# Exploring a minibinder's interface with a TaqI-like specificity domain

The binder covers a mostly helical surface, with exposed phenylalanines and leucines bordered by polar and charged residues. It belongs to a TaqI-like C-terminal specificity domain-containing protein from a Caldiserica bacterium.

Target sequence: MIILQFFAYLIKISSKYLLAILNSKLMSFYHKEKYLDPLKNLFQKILIANAKKFPIKIIPESEQQPLIKLVNKMLSLNKRLNEIGDKKTDERAGIEEEIKKTDNEIDELVYKIYGITDEEKKIIEESLK

Starting design: SEEREIRRLIAEMRAELARMRRELAEGRIEDAEESLERVIELFLEARITYERAGGPDPQLWIEMREVLAAALELFERALEQQ

A model of the two together, with the target as the first chain:
């Protein structure tokens, strides 16, 4: 068996947990601001999760479950949206709103996992506008 | 346009996913991990472009996430078969 960086990740965390982290605003912020400078304490919190190309925080399986559940919901909503296409405007709008709500819940849990304060969250979200 | 750029990035993600499938079928795990890394980088670039454009088409958002999810699941399943 070859020991690779993502191999080491995926023997400790679910691919759905990994998807949630990669899908989050926090990871988008890190990728956008990939020079480790303007908010040293915030970048340090990200880097505690393994200073690799993608700083994924490893947590126990039981703590991964809330994010895994939200990812499963998000994927189900994506599937439903693909099935209905453009024809059902009211139903489509309802699903799009639920996707947005689910994404927000994912982001809130990711902030909690990385110990992101409300002050830091404001900075992250303003940067992504 | 930003929509054209997002579609280009998604197409590159799909191409990397297809390469990843071939590499895994040939037992080339290290190459497949590099392909997975490229899918992730393309996703993050597409996400940033999508948000900067103001979220122009929810279908593009769904597509880039579906490709990323497929790549992650594919690699996970390949490791379980080792």

This 82-residue minibinder meets the target through its second and third helices. Each candidate is built on the running best, initially the starting design, and compared with it. All structures and outcomes here are computed predictions, plausible but untested by experiment.

## What does E33K/I40Y do?

Prediction: It binds far worse in the model, with no reliable pose. Binder Glu33 originally hydrogen-bonds to the backbone of target Gln5 and Phe6, while binder Ile40 nestles against target Phe6, Leu22 and Phe54. Lysine cannot accept those bonds, and tyrosine may be too bulky.

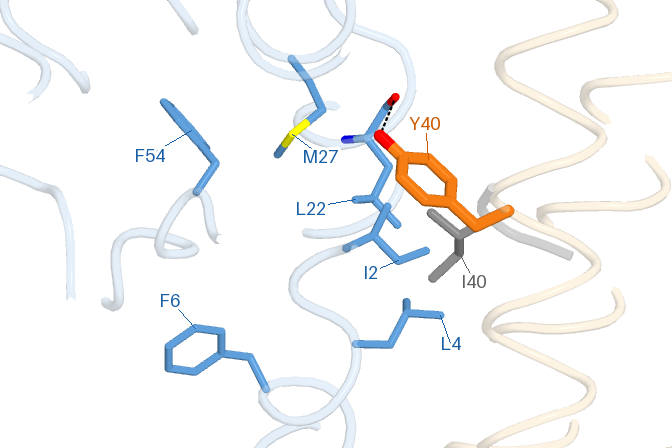
I40Y beside target Phe6, Leu22 and Phe54, with the old side chain gray, the new orange and target residues blue. These views use one predicted model apiece and draw its polar contacts as dashes; the description keeps to bonds found in a majority of the models.

## How does I40F/E76W fare?

Prediction: It comes out far behind, without a dependable placement. Another ring at binder position 40 may crowd the interface, while tryptophan replaces binder Glu76, which hydrogen-bonds to target Ser15. Either change could be responsible.

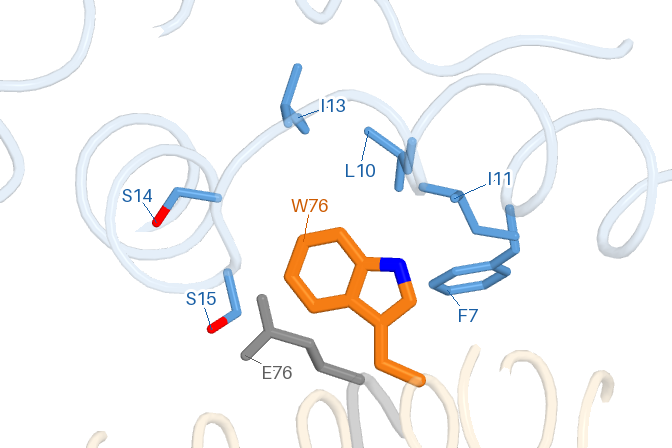
E76W near target Leu10, Ser14 and Ser15.

## Does E33D/L44S help?

Prediction: This candidate falls far behind, and its pose is uncertain. Aspartate keeps the charge at binder position 33 but shortens its reach. Serine probably cannot replace binder Leu44's hydrophobic contact with target Met27, His31 and Phe54.

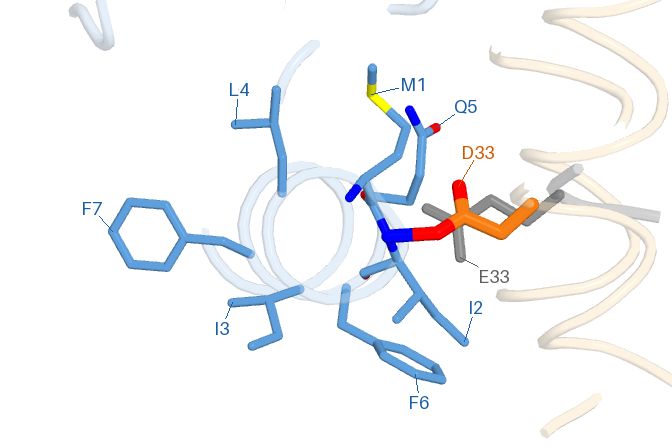
E33D beside target Leu4, Gln5, Phe6 and Phe7.

## What about F75K/E76A?

Prediction: Binding is expected to be much worse. Binder Phe75 rests against target Phe6 and Leu10; lysine instead meets Phe7 and Leu10, bringing a probably unwelcome charge to oily surroundings. Binder Ala76 also gives up the hydrogen bonds to target Ser15.

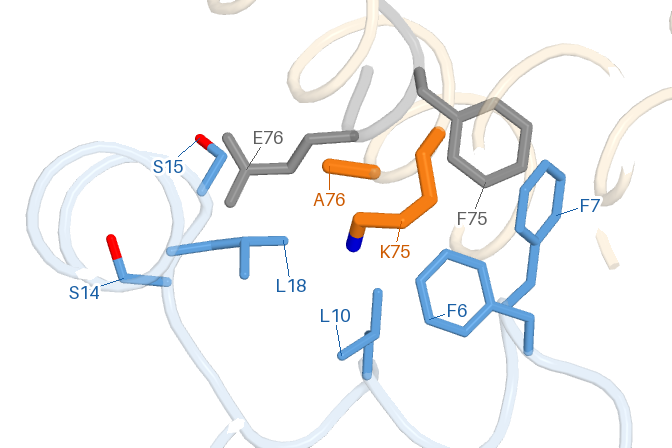
F75K/E76A with target Phe6, Phe7, Leu10 and Ser15.

## How does E33D/R65F compare?

Prediction: It comes out ahead and becomes the running best, carrying both changes forward. Binder Asp33 extends its backbone hydrogen bonding to target Phe7. Binder Phe65 keeps arginine's contact with target Met74 and trades a salt bridge to Asp103 for contacts with Leu19, Asn23 and Leu75.

A short carboxylate is well suited to capping the start of a helix, and an aromatic ring to covering a largely hydrophobic patch. Either or both may explain the gain.

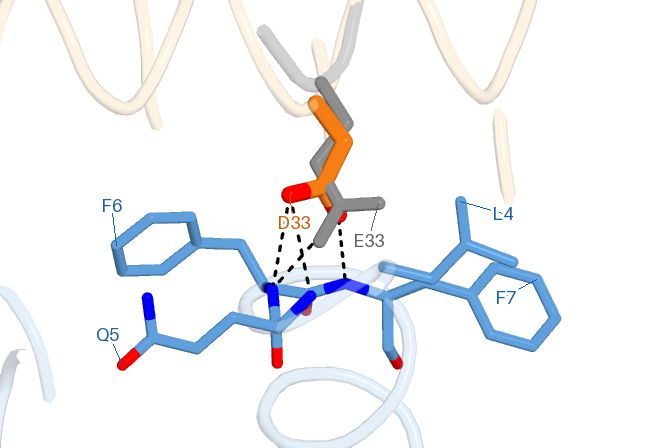
E33D alongside target Leu4, Gln5, Phe6 and Phe7.

## What happens with R47E/I48T?

Prediction: The pair lands far behind, with no trustworthy pose. Binder Arg47 bonds to target Asn23's backbone and pairs with Asp103, which glutamate would probably repel. Threonine may also weaken binder Ile48's packing against target Ser28, His31 and Lys32.

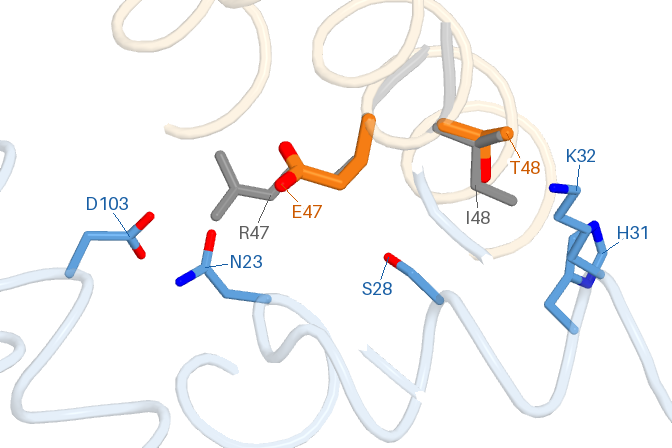
R47E/I48T overlaid on the earlier pose, near target Asn23, His31 and Asp103.

## Does W61K/L79V help?

Prediction: It is predicted to bind better, and both changes join the running best. Binder Lys61 exchanges tryptophan's contacts with target Met74 and Ile99 for a salt bridge to Asp103. Binder Val79 retains target Phe7 and adds Leu10. Charge pairing and a snugger fit are plausible contributors, as is a restored hydrogen bond from binder Glu66 to target Asn82.

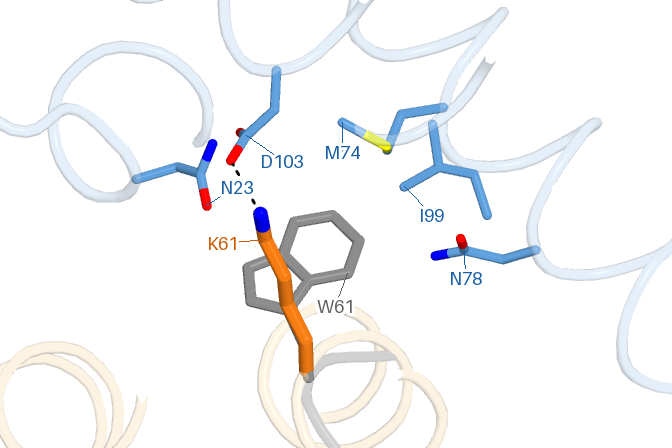
W61K near target Met74, Ile99 and Asp103.

## Where does R47K/F65Y land?

Prediction: About level, so neither change is kept. Binder Lys47 still bonds to target Asn23's backbone, losing the Asp103 salt bridge but gaining a hydrogen bond to Ser28. Binder Tyr65 touches the same residues as phenylalanine. Both seem to preserve enough of the original chemistry.

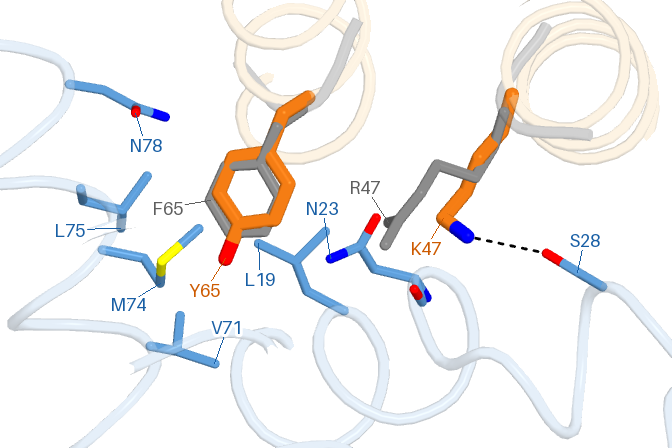
R47K/F65Y with target Leu19, Asn23, Ser28 and Met74.

## What does F65S/E76D do?

Prediction: Modelled binding is far worse. The pose shifts, and binder Ser65 offers a hydrogen bond to target Asn23 in place of the ring's broad packing. Binder Asp76 still touches target Ser15 but no longer hydrogen-bonds to it, perhaps for lack of reach.

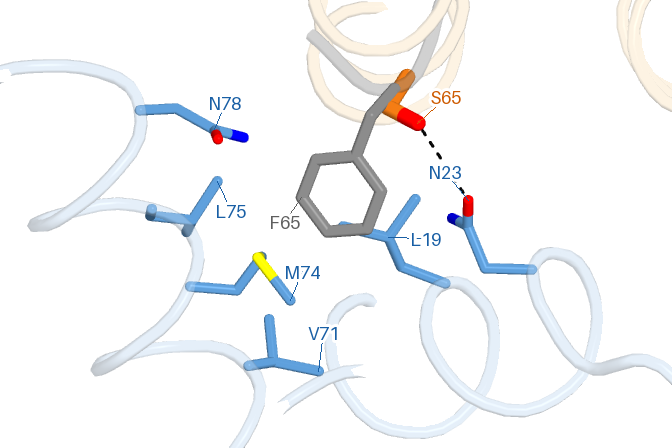
F65S among target Leu19, Asn23, Met74 and Leu75.

## How does I29L/F65Y fare?

Prediction: It is essentially tied, and the running best stays. Binder Leu29 keeps target Phe7 and adds Leu4, while binder Tyr65 again preserves the ring's contacts. Binder Arg47 loses its salt bridge to target Asp103 without an evident net cost.

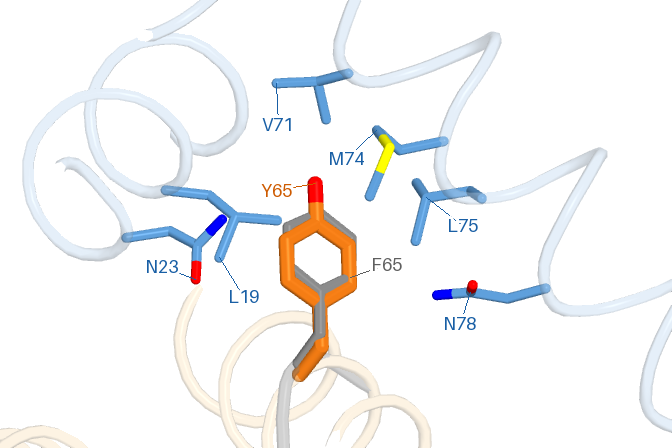
F65Y beside target Leu19, Asn23, Met74 and Leu75.

## What about E41I/A69M?

Prediction: It comes out roughly even and is not adopted. Binder position 41 only grazes target His31 and Phe54 with either residue. Binder Met69 reaches target Ser15, Lys16, Leu19 and Leu75, well beyond alanine's light touch, but losses elsewhere, including the bond to target Asn82, may offset this.

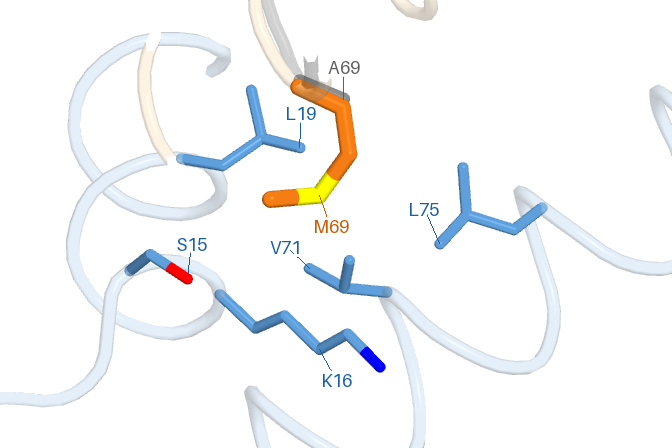
A69M near target Ser15, Lys16, Leu19 and Leu75.

## Does L72F/F75L help?

Prediction: The swap is predicted to bind much worse. Binder Phe72 keeps leucine's target neighbours, Leu18, Leu19 and Leu22, while binder Leu75 loses target Phe7. Binder Asp33 also lets go of target Phe6. With composition unchanged, where the ring sits appears to matter.

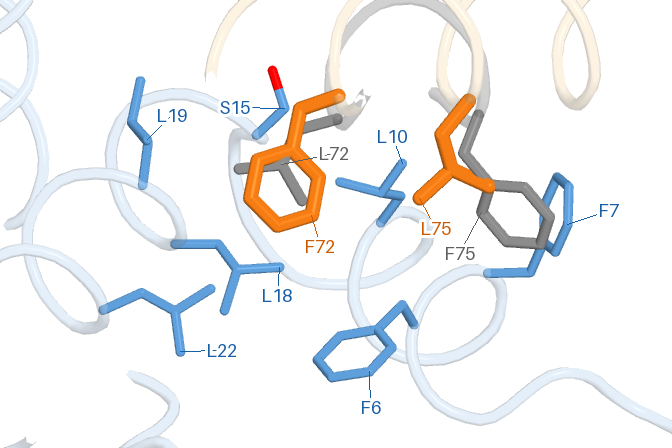
L72F/F75L with target Phe6, Phe7, Leu18 and Leu22.

## How does D33I/F43I compare?

Prediction: It trails by a wide margin. Binder Ile33 touches target Ile3, but its side chain cannot reproduce aspartate's hydrogen bonds to the target backbone. Binder Ile43 merely brushes target Asn23, where phenylalanine packs. The missing bonds are a likely cause, though neither change is isolated.

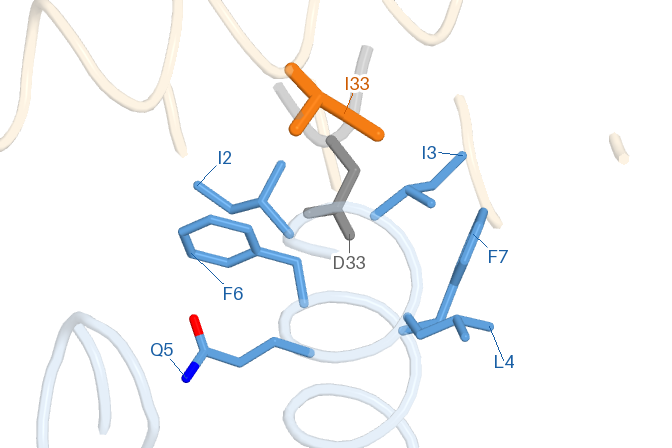
D33I beside target Ile3, Gln5, Phe6 and Phe7.

## What happens with F65Y/E76M?

Prediction: It comes out far behind. Binder Tyr65 keeps the ring's contacts, while binder Met76 lies against target Ile3, Ile13 and Ser15 without glutamate's hydrogen bonds. Since F65Y is tolerated in the earlier pairings, suspicion falls on E76M.

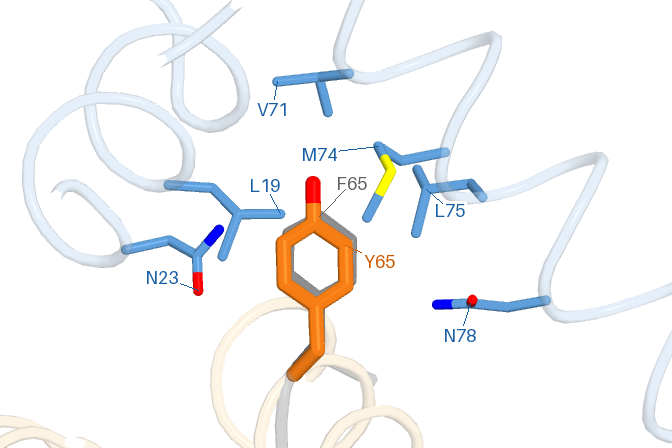
F65Y among target Leu19, Asn23, Met74 and Leu75.

## Where does L36Y/E37Q land?

Prediction: Far behind the running best. Binder Leu36 and Glu37 both touch target Phe6, and the glutamate pairs with target Lys53. Tyrosine meets target Asn50 instead, while neutral glutamine loses the salt bridge. Added bulk, lost charge or both may unsettle this region.

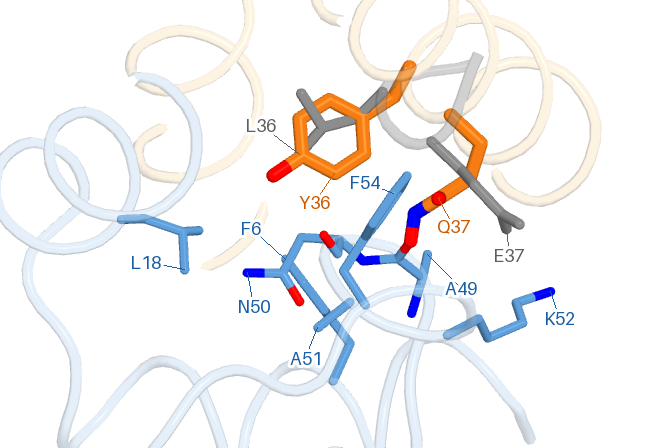
L36Y/E37Q near target Phe6, Asn50 and Phe54.

## What does E45Q/F75Q do?

Prediction: It is predicted to bind worse and is dropped. Binder position 45 scarcely reaches target His31 before or after. Binder Gln75 abandons target Phe6, Phe7 and Leu10 and only skims Leu18, making lost aromatic packing the likelier explanation.

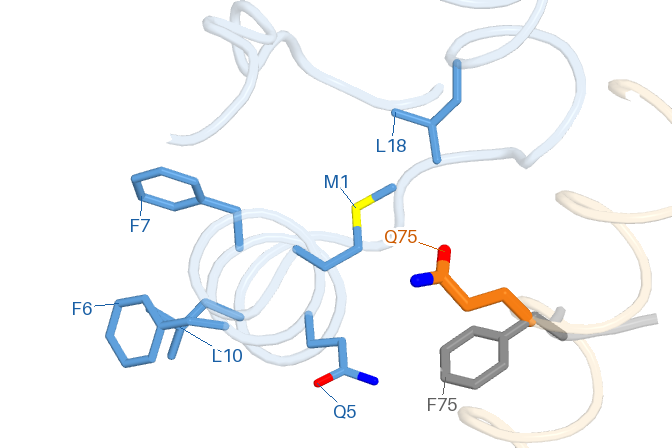
F75Q with target Phe6, Phe7, Leu10 and Leu18.

## The final design: E33D/W61K/R65F/L79V

The overall best combines E33D/R65F with W61K/L79V. It is predicted to bind far better than the starting design, with a confidently modelled interface.

Final sequence: SEEREIRRLIAEMRAELARMRRELAEGRIEDADESLERVIELFLEARITYERAGGPDPQLKIEMFEVLAAALELFERAVEQQ

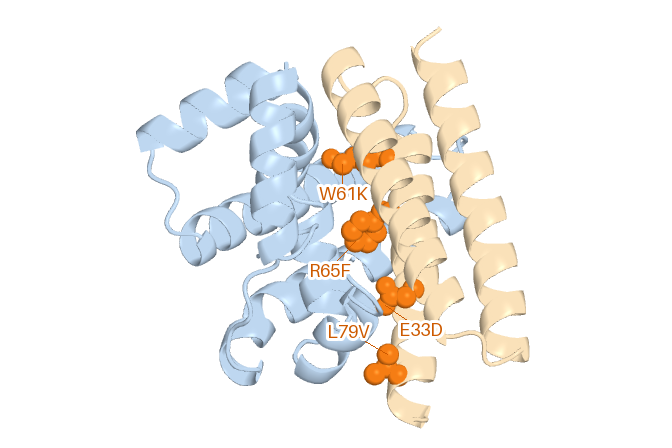
The final complex, with the target pale blue, the binder pale orange and the E33D/W61K/R65F/L79V side chains as orange spheres.

## What this target wants from a binder

The predictions favor a fitted hydrophobic core: binder Leu36, Ile40, Leu44 and Leu72, with Phe75 and Val79 against target Phe7 and Leu10. Binder position 65 suits phenylalanine or tyrosine over target Leu19, Met74 and Leu75.

Around that core, they favor precise polar partners: binder Asp33 for the target backbone at Gln5 to Phe7, Glu76 for target Ser15, Glu37 for target Lys53, and positive side chains at binder positions 47 and 61 near target Asn23 and Asp103.

They argue against rings at binder positions 36, 40 and 72, serine at 44 or 65, an acid at 47, removing the acid at 33, and replacing Phe75 or Glu76. Because every candidate pairs two changes, these preferences for individual positions remain inferences.